Q: What are the target and the starting design, and how do they sit together?

A: The target is a STAS/SEC14 domain-containing protein from an unclassified Winogradskyella, possibly just one domain of it, and the binder is a nanobody. All structures and changes in binding here come from computation, not measurement.

Target: MTDSLHLYFCDITIFKNYFIVVMKEGTDITVGHSDVLFDISKTYFGGKQFVYISNRINSYSVNPNVYKKINEIENLAGFAVVSYGFKTSGNVKIEQLYFDKPIEVFDNINDAKEWAKSVVKNLT

Starting binder: QVQLVESGGGLVRTGGSLRLSCAASGSISRHSAFKWYRQAPGLQREWIATIISKDVPSYASSVEGRFTGSRENEETVYLYLNNLEPEDTAVYYCEVRDYRDDERYWGQGTQVTVSS

Co-folded model of the target and the binder:
């Protein structure tokens, strides 16, 4: 199922096996926000494997406990970060501390989409 | 299979308010997305709101700040229409969707008419 959501803290585009999240500029992301993303994953994927693509167009902060909560999503197959230039690359090291699932960094959204499809395909 | 009934439409003056209801029956879960659309005469159907839970409302820019969606329970959602303008005149439709994609169900619609 495909869709688009415009939330107060982010915009989400949903595809068959992945969703792309763009956090709004200057947002402080907390575990309450990750609970919302969990509900969305249940609506659009149910128990099917999916990839979370973080498209880091904007600057925002994330409480590290958010990554722990996202990692607890049983059917999360991978986490992709799309980084533009050097200003977001440091956050990936923090994410890696909390994930026991595949995590990868890209410089464009199309490569992240292809990786997401590959990750889900390899699990089936 | 899902059946949907929209209600709560009517005639209201500019600046007025209405509450629309969508009641669903059949194969519904707390994670099913309820979507609101409207169609003015001669125009294409326009998405206006998506409601998954009380904490997951999404709105089109044309209605943001004036319309509020809420979910009463697994089977019922409301759409509160505030500060209505004549341009909001349309038939309002409800749809229910989830990850199964082949379960797209529409209601019959409810007419909203905003007079000057």
């Amino acid at each position: 199922m495909t869709d688009s959501l415009h939330l107060y803290f982010c915009d989400i585009t949903i595809f068959k096996n992945y969703f792309i999240v763009v956090m709004k500029e200057g947002t402080d992301i907390t575990v309450g926000h990750s609970d919302v993303l969990f509900d969305i994953s249940k609506t659009y994927f149910g128990g099917k494997q999916f990839v979370y693509i973080s498209n880091r167009i904007n600057s925002y902060s994330v409480n590290p406990n958010v990554y722990k909560k996202i990692n607890e999503i049983e059917n999360l197959a991978g986490f992709a970060v799309v980084s533009y230039g050097f200003k977001t690359s440091g956050n990936v090291k923090i994410e890696q501390l909390y994930f026991d699932k595949p995590i990868e960094v890209f410089d464009n959204i199309n490569d992240a989409k292809e990786w997401a499809k590959s990750v889900v395909k390899n699990l089936t | 299979q899902v059946q949907l009934v929209e209600s709560g439409g009517g005639l209201v003056r500019t600046g007025g308010s209405l509450r629309l209801s969508c009641a669903a029956s059949g194969s519904i879960s707390r994670h099913s997305a309820f979507k609101w659309y409207r169609q003015a005469p001669g125009l294409q159907r326009e998405w206006i709101a998506t409601i998954i839970s009380k904490d997951v409302p999404s709105y089109a820019s044309s209605v943001e700040g004036r319309f509020t969606g809420s979910r009463e329970n697994e089977e019922t959602v409301y759409l509160y229409l505030n500060n209505l303008e004549p341009e909001d005149t349309a038939v309002y439709y409800c749809e229910v969707r989830d990850y199964r994609d082949d379960e797209r169900y529409w209601g019959q619609g409810t007419q909203v008419t905003v007079s000057s």

Numbering runs sequentially along each chain, without an antibody scheme. The binder covers the target's N-terminal strand and a neighbouring helix. Its CDR2 residues Thr50 and Ser58 lie on the strand, Ile52 on the helix, and Val56 on both. In CDR1, His31 meets the helix end and Lys35 forms a salt bridge with target Asp3. Tyr99 in CDR3 rests on target Tyr44, Phe45 and Gly46.

Q: Would arginine in place of His31, with glutamate in place of Arg100, be a gain or a loss for binding?

A: A predicted gain, so this becomes the reference, the best design so far. His31 touches target Lys42 and hydrogen-bonds through its own backbone to Thr43. Arg31 bonds to the target's backbone at Lys42, Thr43 and Tyr44, and reaches Gly46. A helix end exposes carbonyl oxygens that suit arginine, which probably explains the gain, though both mutations arrive together. Position 100 makes no lasting contact either way.

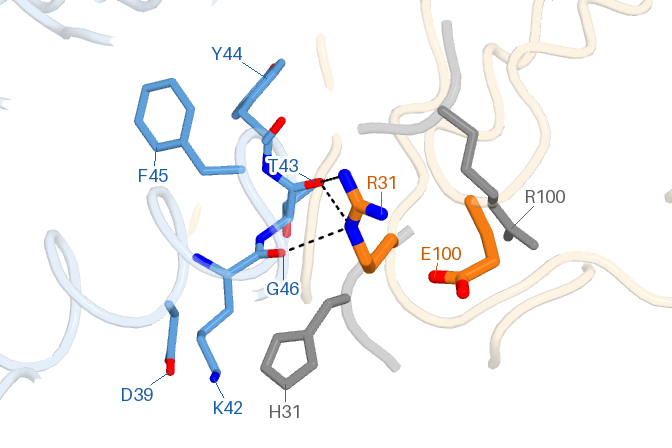
Arginine in place of His31 and glutamate in place of Arg100 near target Lys42 to Gly46, with old side chains gray, new ones orange and target residues blue. Each close-up shows one of several predicted models, with close polar atoms joined by dashes; the text follows the consensus of the predictions, so the two can differ.

Q: Does valine in place of both Ala33 and Ile52, with glutamate in place of Asp102, reduce binding?

A: No, it is predicted to increase it, and all three carry into the new reference. Ala33 only grazes target Tyr44, whereas Val33 sits against it. Val52 keeps isoleucine's contacts with target Leu5, Thr43 and Tyr44, while position 102 stays clear. A snugger hydrophobic fit around Tyr44 is plausible, but no mutation is isolated.

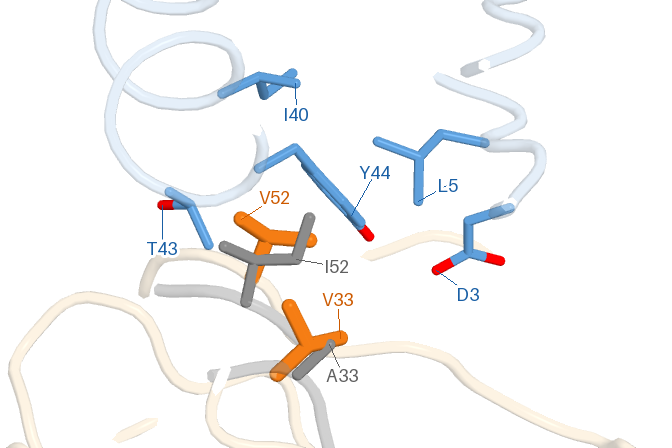
Valine in place of Ile52 and Ala33, near target Leu5, Thr43 and Tyr44.

Q: What happens to binding with methionine in place of Arg97 and asparagine in place of Tyr99?

A: Binding probably deteriorates, so the reference stays. Tyr99 lies against target Thr2 and Tyr44. Asn99 keeps Tyr44 and bonds to the Thr43 backbone, but leaves Thr2. Position 97 only brushes the target either way, so the missing ring is the likelier cost.

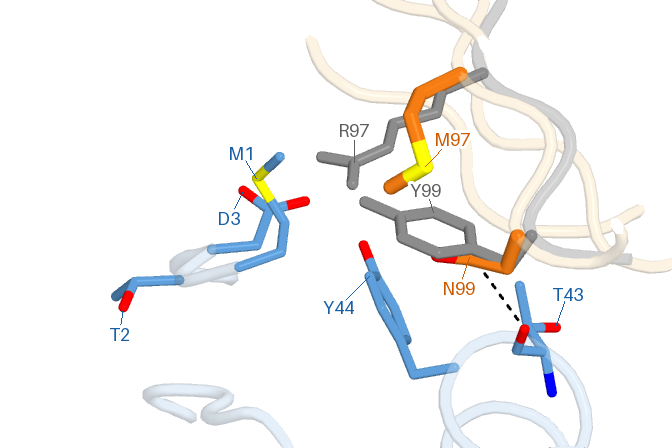
Asparagine in place of Tyr99 and methionine in place of Arg97, near target Met1, Thr2 and Tyr44.

Q: Report the expected outcome of tryptophan in place of Tyr59 and threonine in place of Tyr99.

A: Likely impaired relative to the reference. Either ring at 59 just skims target His6. Thr99 touches target Met1, Thr43 and Tyr44 and bonds to the Thr43 backbone, while binder Arg31 loses its bond to target Lys42. New contacts from a small polar residue apparently cannot replace an aromatic face.

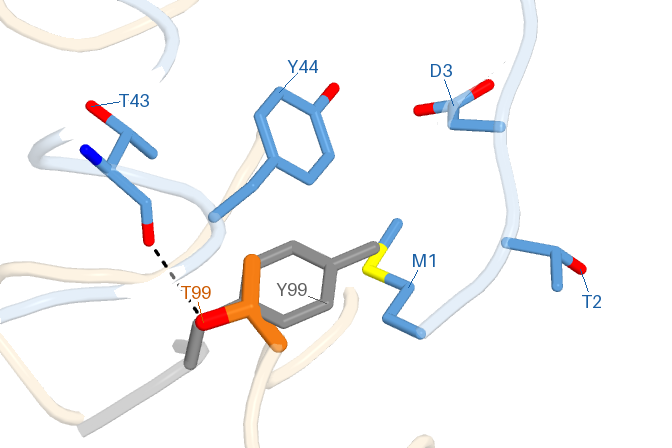
Threonine in place of Tyr99, near target Met1, Thr43 and Tyr44.

Q: Proline in place of Arg31 and phenylalanine in place of Val52: good idea or bad idea?

A: Bad idea; predicted binding drops steeply, and no reliable pose emerges. Proline cannot donate arginine's hydrogen bonds to the helix end, and phenylalanine may overfill the space by target Leu5, Thr43 and Tyr44. Either could be responsible.

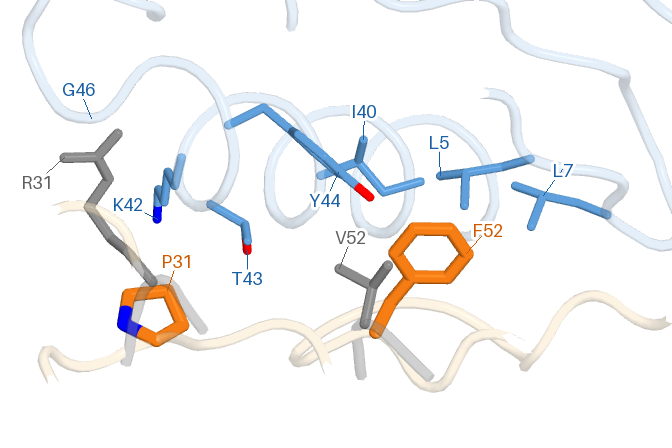
Proline in place of Arg31 and phenylalanine in place of Val52, overlaid on the reference pose near target Leu5, Thr43 and Tyr44.

Q: Does tryptophan in place of Arg31, with threonine in place of Ser32, represent an improvement?

A: No, a large predicted regression, with the binder's placement uncertain. Ser32 hardly meets target Thr43, so suspicion falls on position 31, where a rigid, neutral ring seems ill suited to the carbonyls arginine reaches.

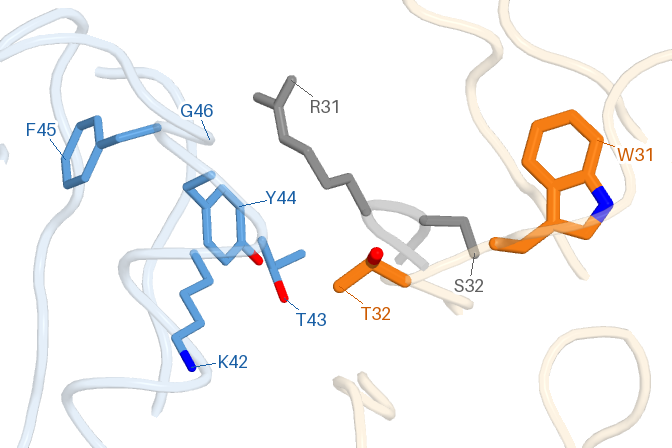
Tryptophan in place of Arg31 and threonine in place of Ser32, overlaid on the reference pose near target Lys42 to Gly46.

Q: Would proline in place of Val33, isoleucine in place of Val52 and serine in place of Tyr59 be a gain or a loss?

A: A heavy loss is predicted, and the pose shifts. Pro33 still touches target Tyr44 and adds Met1, and Ser59 bonds to the target's His6 backbone. However, position 52 leaves Tyr44, and binder Arg31 loses its bonds to the helix end. The starting design accommodates Ile52, so proline distorting CDR1, or the loss of Tyr59, seems more likely to blame.

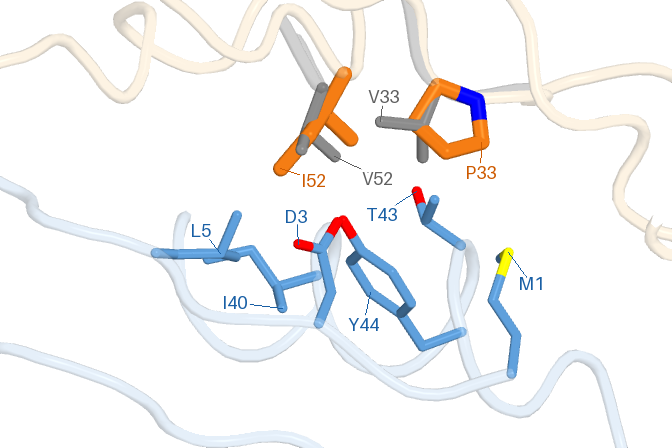
Isoleucine in place of Val52 and proline in place of Val33, near target Met1, Leu5, Thr43 and Tyr44.

Q: Does tyrosine in place of Arg31, with aspartate in place of Tyr99, reduce binding?

A: Yes, sharply in the prediction, which settles on no dependable pose. This step removes both the arginine at the helix end and the ring against target Thr2 and Tyr44. Aspartate might also repel target Asp3.

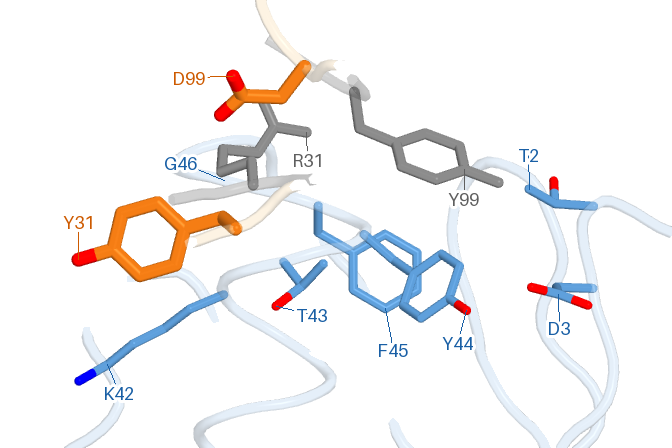
Tyrosine in place of Arg31 and aspartate in place of Tyr99, overlaid on the reference pose near target Asp3, Thr43 and Tyr44.

Q: What happens with leucine in place of Ser32 and serine in place of Val52?

A: Binding probably deteriorates badly. The binder adopts a different pose, with neither position holding the target. Serine offers little of the hydrophobic surface that Val52 presents to target Leu5 and Tyr44, though leucine could also disturb CDR1.

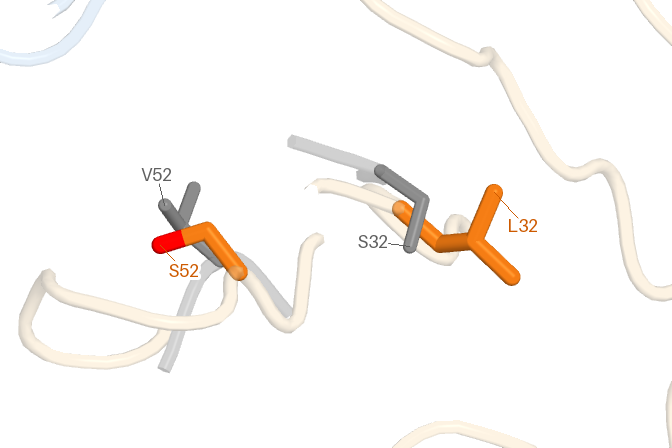
Serine in place of Val52 and leucine in place of Ser32, with the old binder overlaid on the new pose and no target residue near enough to draw.

Q: What is expected from lysine in place of Arg31, phenylalanine in place of Tyr59 and isoleucine in place of Tyr99?

A: Likely much impaired relative to the reference, with no trustworthy pose. Lysine keeps the charge but lacks arginine's broad, forked hydrogen-bonding group. Isoleucine is hydrophobic but offers target Tyr44 no ring. Both may matter more than the change at peripheral position 59.

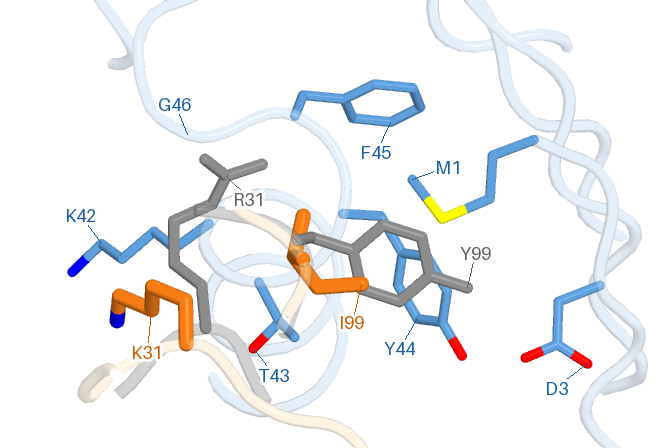
Lysine in place of Arg31 and isoleucine in place of Tyr99, near target Lys42, Thr43 and Tyr44.

Q: Lysine in place of Arg31 and serine in place of Tyr99: good idea or bad idea?

A: Bad idea; expected binding falls a long way, and the binder cannot be placed with confidence. Positive charge at 31 seems insufficient to hold the helix end, at least when the ring beside target Tyr44 also goes.

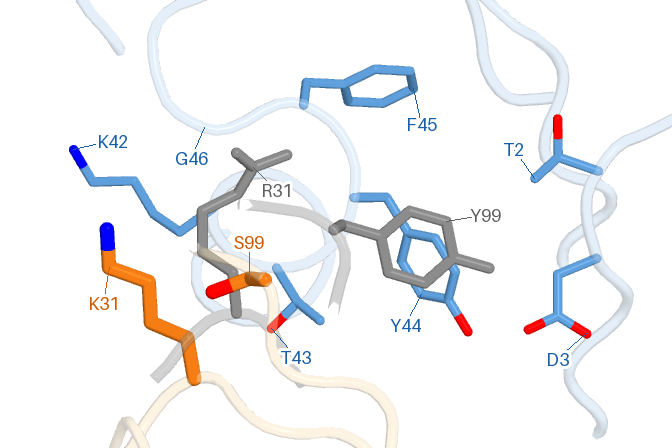
Lysine in place of Arg31 and serine in place of Tyr99, near target Thr2, Thr43 and Tyr44.

Q: Is tyrosine in place of Val33, with isoleucine in place of Val56 and lysine in place of Arg97, an improvement?

A: No, a severe predicted regression, without a credible pose. Val33 already meets target Tyr44, so tyrosine may crowd it. The other mutations are milder, with Val56 lying on target Leu7, Tyr8 and Val36 and Arg97 grazing Thr2, but neither can be excluded.

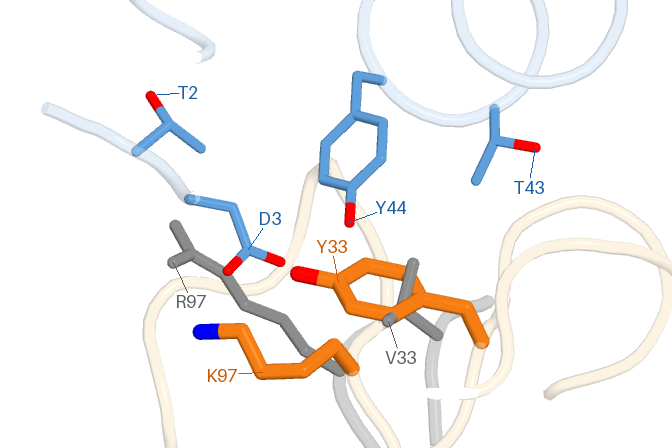
Tyrosine in place of Val33 and lysine in place of Arg97, overlaid on the reference pose near target Thr2, Asp3 and Tyr44.

Q: Would histidine in place of Ser53 and methionine in place of Ser58 be a gain or a loss?

A: A predicted loss. Position 53 has no stable contact either way. Met58 still lies on target Leu5 and His6 but drops serine's bond to the His6 backbone. Binder Thr50, Val52 and Val56 also shed contacts, suggesting that CDR2 loosens, despite a new salt bridge from binder Glu102 to target Lys48.

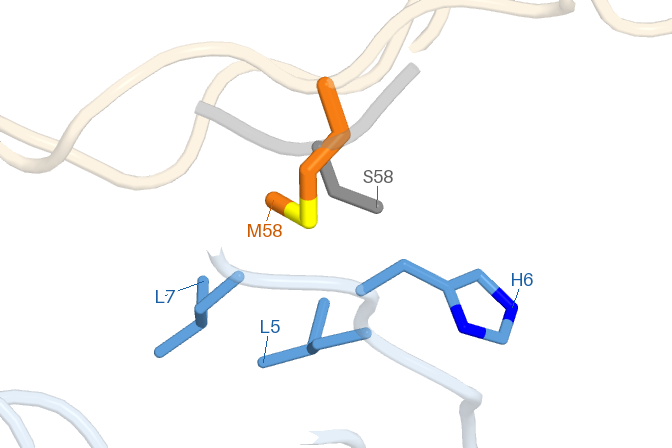
Methionine in place of Ser58, near target Leu5, His6 and Leu7.

Q: Does isoleucine in place of Arg30, with phenylalanine in place of Tyr99, reduce binding?

A: No, predicted binding holds, and the reference is unchanged. Position 30 only brushes target Thr43, and Phe99 keeps tyrosine's contacts with target Thr2 and Tyr44. The ring therefore seems to matter more than the hydroxyl here.

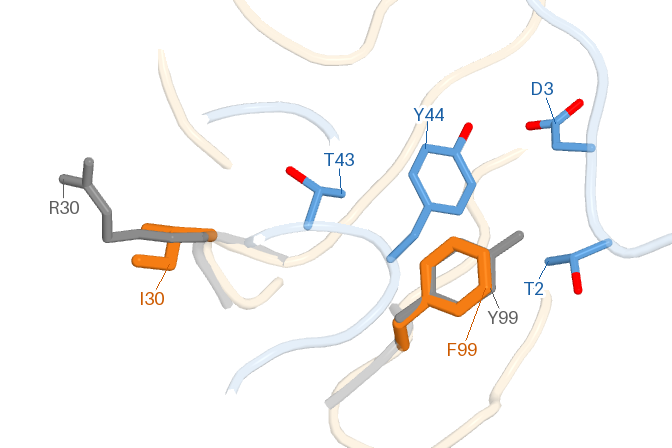
Phenylalanine in place of Tyr99 and isoleucine in place of Arg30, near target Thr2, Thr43 and Tyr44.

Q: What happens with alanine in place of Pro57 and aspartate in place of Ser58?

A: Binding probably improves, and this becomes the reference. Asp58 preserves the contacts with target Leu5 and His6, including the backbone bond, while position 57 stays marginal. Binder Arg31 gives up its bonds to target Lys42 and Thr43 and gains contact with Phe45. Aspartate may be a better hydrogen-bond acceptor, or alanine may relax the loop; the contacts do not settle it.

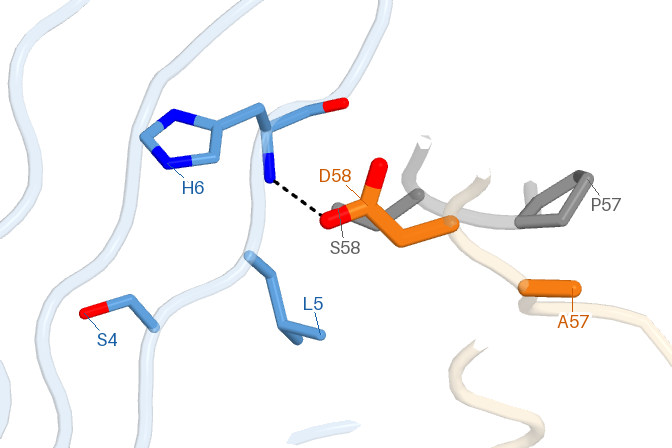
Aspartate in place of Ser58 and alanine in place of Pro57, near target Ser4, Leu5 and His6.

Q: Report the expected outcome of lysine in place of Arg97 and serine in place of Tyr99.

A: Likely far weaker than the reference. Tyr99 now touches target Met1 and Tyr44 and hydrogen-bonds to Asp3 and the Thr2 backbone; serine retains only Tyr44. Binder positions 97, 102 and 104 all lose target Met1, so CDR3 appears to release the N-terminus.

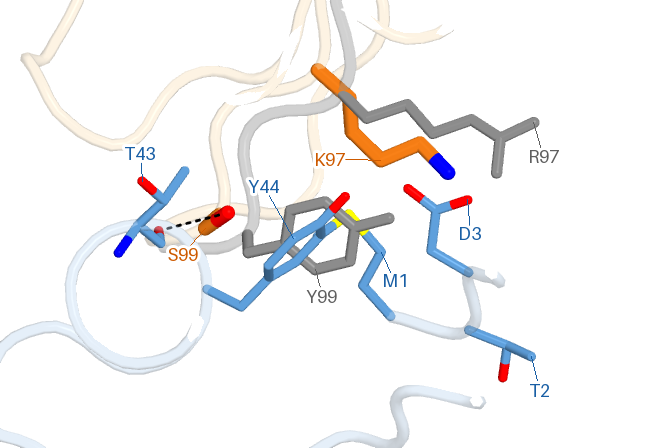
Serine in place of Tyr99 and lysine in place of Arg97, near target Met1, Thr2, Asp3 and Tyr44.

Q: Tyrosine in place of Lys35 and asparagine in place of Val52: good idea or bad idea?

A: Bad idea; modelled binding plunges, leaving no convincing pose. Tyrosine cannot form lysine's salt bridge with target Asp3, and asparagine puts a polar amide where valine meets target Leu5 and Tyr44. Their separate costs are unknown.

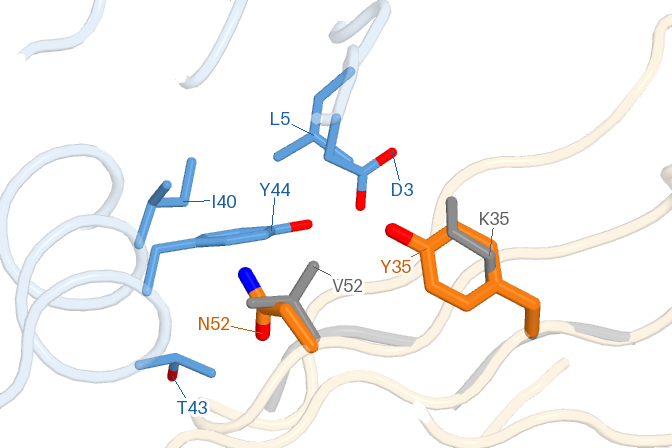
Asparagine in place of Val52 and tyrosine in place of Lys35, overlaid on the reference pose near target Asp3, Leu5 and Tyr44.

Q: Does valine in place of Arg97, with leucine in place of Glu100, represent an improvement?

A: No; predicted binding is neither better nor worse, so the reference stands. Val97 touches target Met1 as arginine does, while Leu100 gives up a salt bridge with target Lys48. Neither charge seems essential, which points to Tyr99 in the steps that change 97 and 99 together.

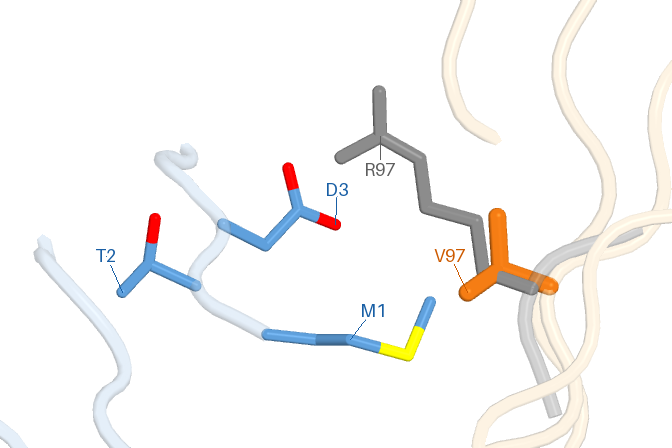
Valine in place of Arg97, near target Met1, Thr2 and Asp3.

Q: Which design is best overall?

A: The one carrying Arg31, Val33, Val52, Ala57, Asp58, Glu100 and Glu102. It is predicted to bind far better than the start, with a confidently modelled interface.

Final binder: QVQLVESGGGLVRTGGSLRLSCAASGSISRRSVFKWYRQAPGLQREWIATIVSKDVADYASSVEGRFTGSRENEETVYLYLNNLEPEDTAVYYCEVRDYEDEERYWGQGTQVTVSS

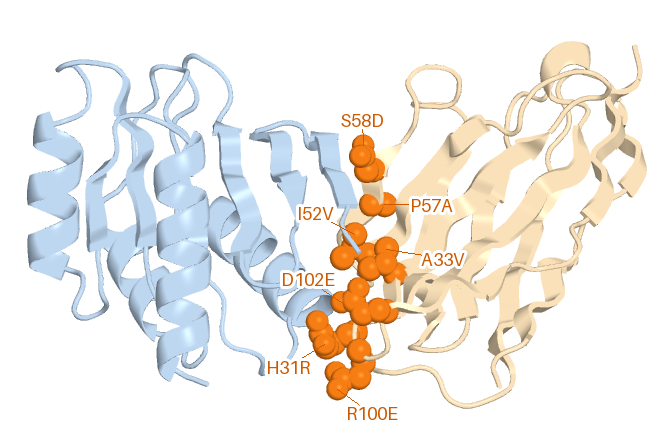
The final complex, with the target pale blue, the binder pale orange and side chains that differ from the start as orange spheres.

Q: What does this target want from a binder?

A: The predictions favor arginine at binder position 31, bonding to the backbone at the helix end, and an aromatic ring at 99, between target Tyr44 and the N-terminus. They favor compact hydrophobic residues at 33 and 52 around target Tyr44 and Leu5, and a short hydrogen-bonding residue at 58 for the His6 backbone. Lys35 opposite target Asp3 and Val56 on the helix look worth keeping, while 30, 97 and 100 appear more forgiving.

They disfavor proline or large rings at 31 and 33, lysine at 31, polar or aromatic residues at 52, methionine at 58 and anything nonaromatic at 99. Every step combines mutations, so these preferences remain inferences about individual positions.